Editing a nanobody against a bacterial acyltransferase

The starting design was a nanobody of 118 residues, modelled with all three CDR loops against strands and loops of a bacterial acyltransferase. Every structure and outcome reported here was computed rather than measured.

Target sequence: MDVKGIITYKAFYYYCNFSAYFYSVYTYIYCYFKGISIGNSNKFFGLPTIVRHPDSIISIASKCRFRSDNDSNLIGVSRKCILSTHKKYSKIIIGDNCGFSGTSIGCLIEIVIENNVIFGANTLVTDFDWHNLNPNMRSYPVETGKAVYIEENVFVGYGSIILKGVKIGKNSVIGANSVVTSDIPPNCIAAGNPCKVLSFFK

Starting nanobody: EVQLVESGGGLVQAGGSLRLSCAASGSTLSIFAPRWYRQAPGKQRELVASIYPRDITDYVDSVKGRFTISRDNAENTLYLQMNSLKPEDTAVYYCWDLRRATPTGNYWGQGTQVTVSS

Modelled complex:
């Protein structure tokens, strides 16, 4: 029986959950004052950054986990979770029981994440180009984007990037370090840059 | 896949009310983003109302305070209650579900005609 292993492993677990209680209380108060809609039983391991543009919506349902501290996911989290809206009337809508680990969600138009979606560490979801693609317009703000929809029970692997206009079908898996530039059908495994369907679930 | 059938349209005088229904079959409506769109003659289809989880609703400015979106998940049905109708509300109304936003095209139903006379 490994007494040192048992004690130290349990101590790490207890520390993470204990600290998450205080981070969660702070984050709920923060959301209230910032006008962010948040449901019950969400848990925050470390402090996320949440920036809501005036007249935009950031809505988080219930039972989600946000892992922002470096040790909040043992696969390795290299940055805080970031939720940001960048334009009047833009919307980030997050369903129940979703998981985020150092995930950045940058929204100009609309990003909808359905229930039971899990994002691996250090993932990105964005519905617009953060700089103008036209070199003559590079310094001008981008005013257009294409909505992103991620259906229920999707898993997005570590380090993957979901770009503008993408719909990811229910139950699908995005392999690690993928760049999703086009729609992914339901019930499949897809990976790569650009991300392509590799197989379908039976 | 999912079949969406709009109903409840008709001819009504200005100031009147109509209740539109959208019945889904073949699959359940997405719990996130069932929506109503409308398309007036010669115009592009425009978003009218959306309903999100926890009954968060959003409306185009021209219908705020007059239209109410709602849903009945047990009956797999989306509703649009339209009050204080104006002639500019005249359009074909379509319901929409997240499953309809595909790269291969949109599967719009026939819609339901709403005509508001002065």

Residues are numbered sequentially along each chain, not by an antibody scheme. In CDR1, F32 lay against target I93, G95, V112, E114 and N115, and R35 formed a salt bridge with target E110. In CDR2, Y52 hydrogen-bonded to the same glutamate, Y52 and P53 rested on target I93, and D58 paired with target K91. CDR3 placed L98 on target Y149 and R99 against target E114 and E151. Each variant was made from the current lead, initially this design, and compared with it. All edits were to the nanobody.

P53F was predicted to weaken binding. The proline had sat on target I93, and a phenyl ring may have fitted poorly there, although the variant gave no reliable pose to examine.

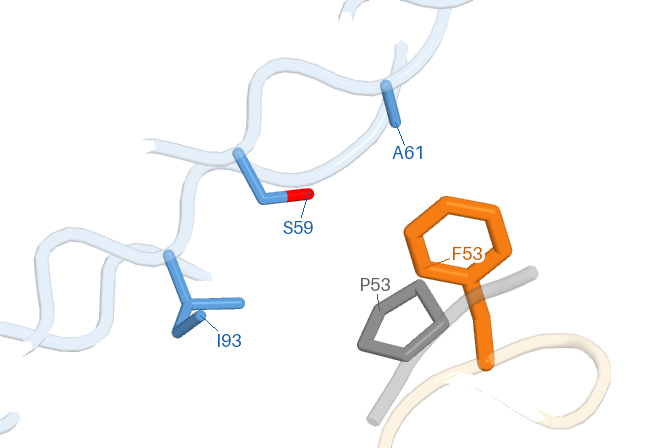
P53F overlaid on the earlier pose near target S59, A61 and I93, with the old side chain gray, the new one orange and target residues blue. Here and below, any dashes link polar atoms that lie close in one sampled model; the text goes by what most predictions agree on, which may be fewer bonds.

R35G+P53I also ranked lower. Glycine could not keep the salt bridge to target E110, and a branched side chain replaced the proline on target I93. The model could not place this variant with confidence, and either edit could have been responsible.

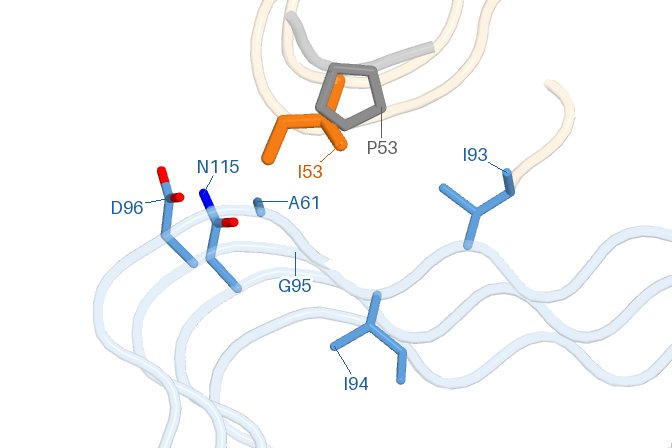
P53I overlaid on the earlier pose near target A61, I93, G95 and D96.

I56T+P103V was expected to hurt. I56 had only grazed target S37 and S59, while P103 had rested on target D183. With the new pose uncertain, these modest contacts did not explain the result.

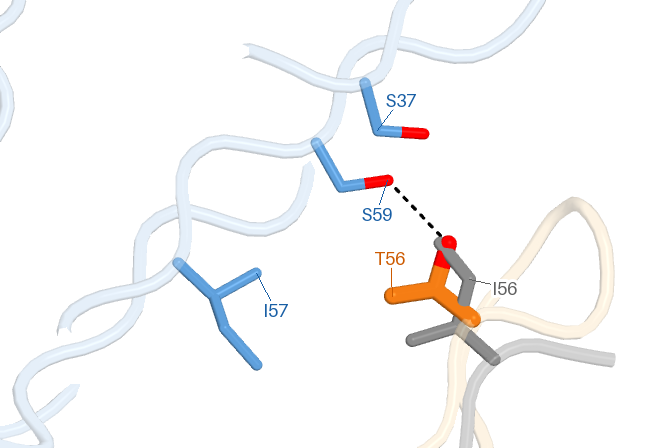
I56T beside target S37, I57 and S59.

With R35Y alone, the modelled interaction got weaker. No dependable pose emerged, but tyrosine lacks the positive charge that had paired with target E110, which suggested that the salt bridge mattered.

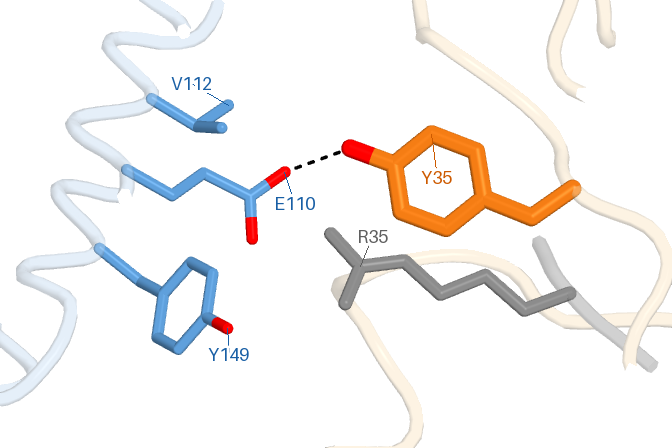
R35Y beside target E110, V112 and Y149.

P34T was expected to enhance affinity and became the current lead. Neither residue made steady contact with the target, and the nanobody's R99 even lost its salt bridges to target E114 and E151. The contacts therefore offered no explanation, though removing proline's backbone constraint may have let CDR1 settle differently.

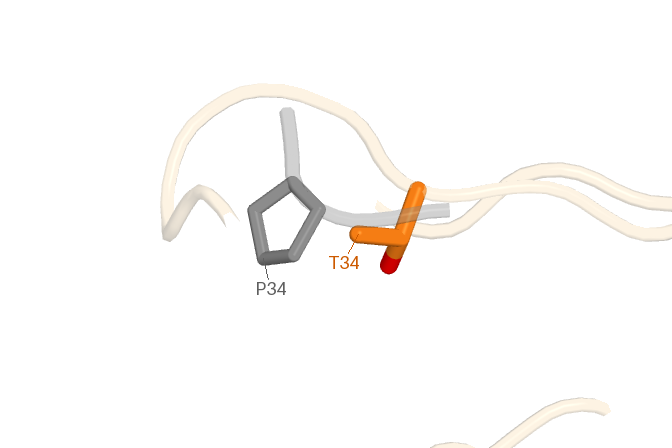
P34T, with no target residue close enough to be drawn.

Y52Q+Y59F ranked far lower. Y52 had covered target I57, K91 and I93 while hydrogen-bonding to E110, whereas the nanobody's Y59 had no steady contact. Losing the ring at 52 was the likelier cause, but the edits were not separated and the pose was unresolved.

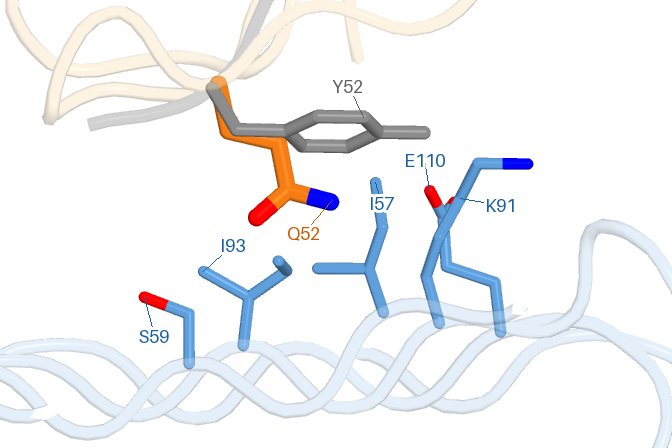
Y52Q overlaid on the earlier pose near target I57, K91, I93 and E110.

T57V+R99F was predicted to weaken binding. In the current lead, T57 had no lasting contact and R99 merely brushed target K167. Both edits replaced polar groups with hydrophobic ones, but without a trustworthy pose the cause stayed unclear.

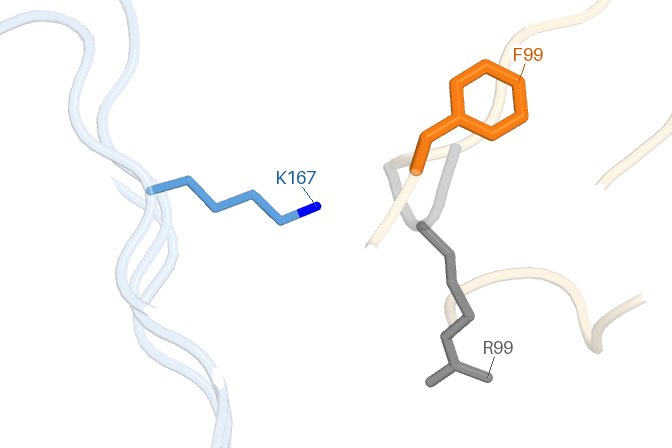
R99F overlaid on the earlier pose near target K167.

With P53Y+T102Y, the modelled interaction got much stronger, and both edits were carried forward. Where proline had touched target I93, Y53 lay against target A61, G95 and D96 and hydrogen-bonded to D96. Y102 reached target K167, whereas the threonine had made no steady contact. Either tyrosine could have contributed, although the earlier result with phenylalanine hinted that the hydroxyl mattered at 53.

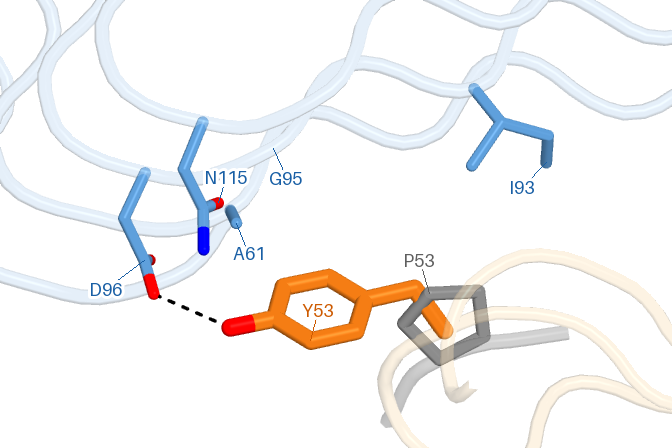
P53Y beside target A61, I93, G95, D96 and N115.

Y53M was expected to reduce affinity sharply. Methionine still touched target A61 and G95 but lost both the packing and the hydrogen bond with D96, and the nanobody's framework residue D61 lost a backbone hydrogen bond with target Y89. This single edit isolated the value of Y53. Together with the phenylalanine and isoleucine variants, it suggested that hydrophobic bulk was insufficient without a donor for the target aspartate.

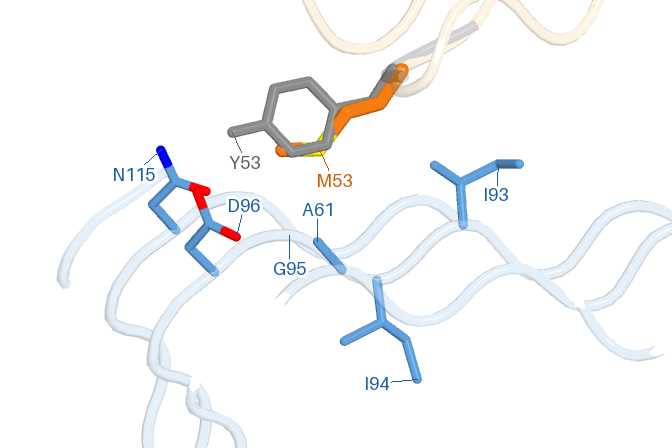
Y53M beside target A61, G95, D96 and N115.

F32L+P103K ranked far below the current lead. Leucine kept phenylalanine's contacts with target G95 and E114 but not those with V112 and N115. K103 barely reached target E151, from a position that had lacked steady contact. The pose shifted, and the nanobody's Y52 lost its hydrogen bond to target E110. The smaller side chain at 32 may have anchored CDR1 less well, though the lysine could share the blame.

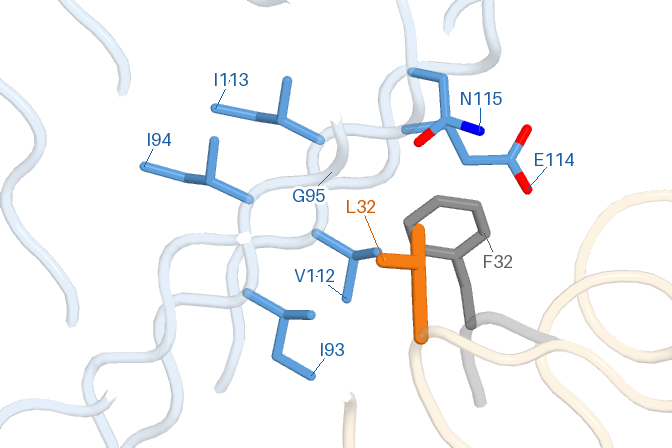
F32L beside target G95, V112, E114 and N115.

F32H+P103L was likewise predicted to weaken binding greatly, and its placement was uncertain. As P103 had no steady contact to lose, the smaller, more polar ring at 32 was a plausible cause, since it may have covered target G95 and V112 poorly.

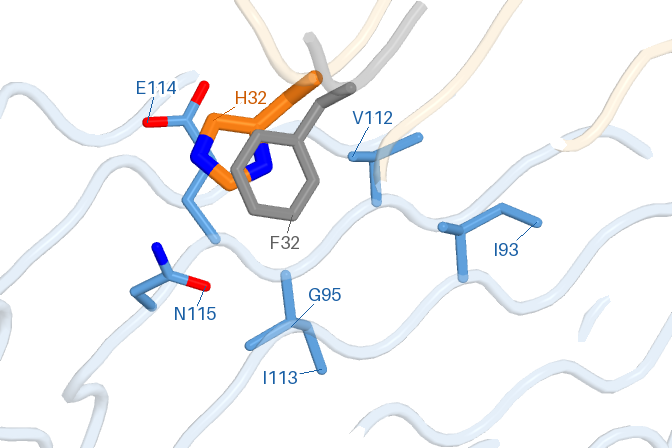
F32H beside target G95, V112, E114 and N115.

F32Y+R99K was expected to help and became the current lead. Y32 gave up the packing on target G95 and V112, stayed against E114 and N115, and added hydrogen bonds to target E152 and to the side chain and backbone of N115. R99 had by then regained its salt bridge to target E114, whereas K99 only skimmed target K167. Elsewhere, the nanobody's P103 settled onto target A147 and V166. A full-sized ring with a hydroxyl appeared to suit this polar loop, although the tyrosine was not tested alone.

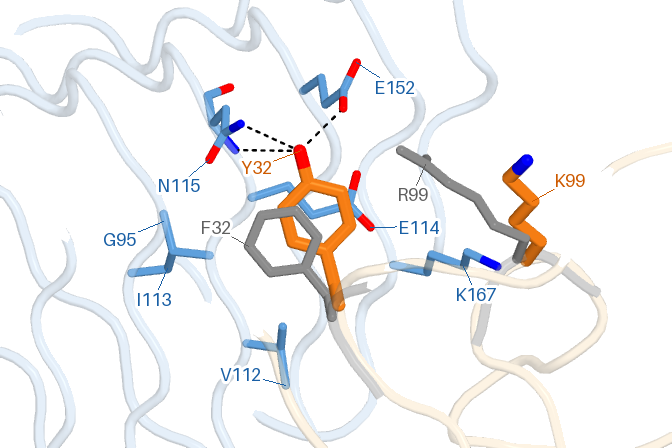
F32Y+R99K beside target E114, N115, E152 and K167.

With A33N+D58S+T104D, the modelled interaction got weaker. N33 gained a hydrogen bond to target E110, where alanine had no steady contact. However, S58 barely met target I57 and K91, giving up the aspartate's packing and its salt bridge to K91, and D104 lost the threonine's faint contact with target G165. The missing charge pair may have outweighed the new hydrogen bond.

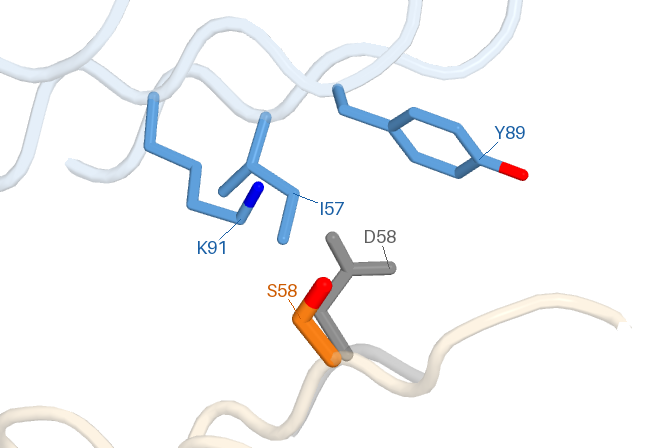
D58S beside target I57, Y89 and K91.

R35P+D58I was expected to hurt considerably. P35 made no steady contact in place of the salt bridge to target E110. I58 packed against target I57, Y89 and K91 but could not pair with the lysine's charge. Hydrophobic contact apparently did not compensate for the lost salt bridges, and proline may also have strained the backbone.

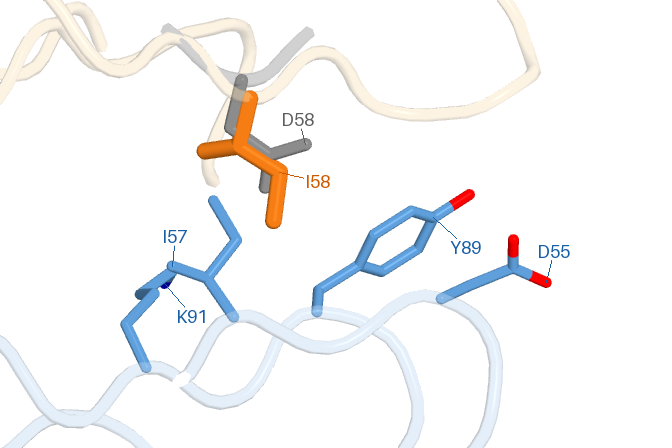
D58I beside target I57, Y89 and K91.

A33N+P103E+N106D was predicted to strengthen binding, and all three edits were kept. N33 again hydrogen-bonded to target E110, now with the nanobody's D58 intact. E103 abandoned the proline's packing on target A147, Y149 and G165 to K167, and position 106 had no steady contact before or after. Elsewhere, the nanobody's R35 gained a hydrogen bond to target Y149, R100 formed a salt bridge with target E114, and K99 took over from A101 in making a backbone hydrogen bond with target K167. The gain may have come from N33, from rearranged CDR3 contacts, or from both.

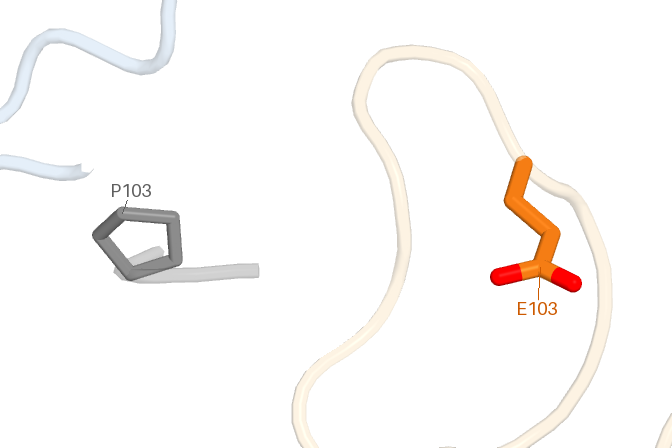
P103E, with the old binder overlaid on the new pose and no target residue close enough to be drawn.

Y32H+D58Q ranked far lower. H32 exchanged the tyrosine's hydrogen bonds to target N115 and E152 for a bond to E114 and packing on V112 and Y149. Q58 rested on target Y89 instead of pairing with K91. The whole pose moved, and the nanobody's Y52 lost its hydrogen bond to target E110. Disturbing both anchors probably let the nanobody slide, though their shares could not be separated.

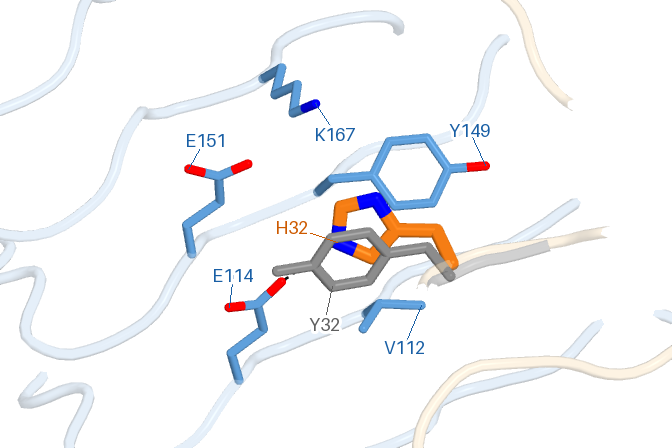
Y32H, with the old binder overlaid on the new pose, near target V112, E114 and Y149.

The best design overall carried F32Y+A33N+P34T+P53Y+R99K+T102Y+P103E+N106D. It ranked far higher than the starting design, and its interface was predicted with confidence.

Final nanobody: EVQLVESGGGLVQAGGSLRLSCAASGSTLSIYNTRWYRQAPGKQRELVASIYYRDITDYVDSVKGRFTISRDNAENTLYLQMNSLKPEDTAVYYCWDLKRAYETGDYWGQGTQVTVSS

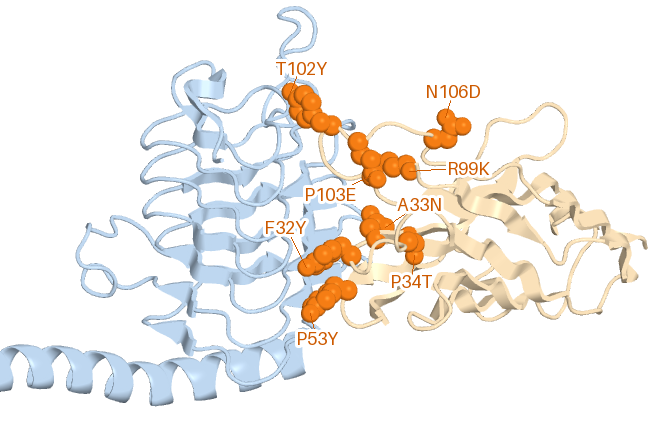
The final complex, with the target pale blue, the nanobody pale orange and side chains that differ from the start as orange spheres.

The predictions favored a binder that combined aromatic packing with polar partners for the target's charged residues. Tyrosine was preferred at nanobody position 53, facing target D96, and at 32, facing target N115 and E152. Target E110 was best served by the positive charge of R35 and hydrogen bonds from N33 and Y52, whose ring also covered target I93 and V112. Target K91 called for an acidic partner at 58. In CDR3, the best design paired R100 with target E114 and E151 and laid Y102 along target D183 to P186, although neither contact was tested in isolation.

The predictions argued against purely hydrophobic side chains at 53, smaller ones at 32 or 52, and removing the charge at 35 or 58. The evidence was most direct at 35 and 53, since the other positions changed only alongside further edits.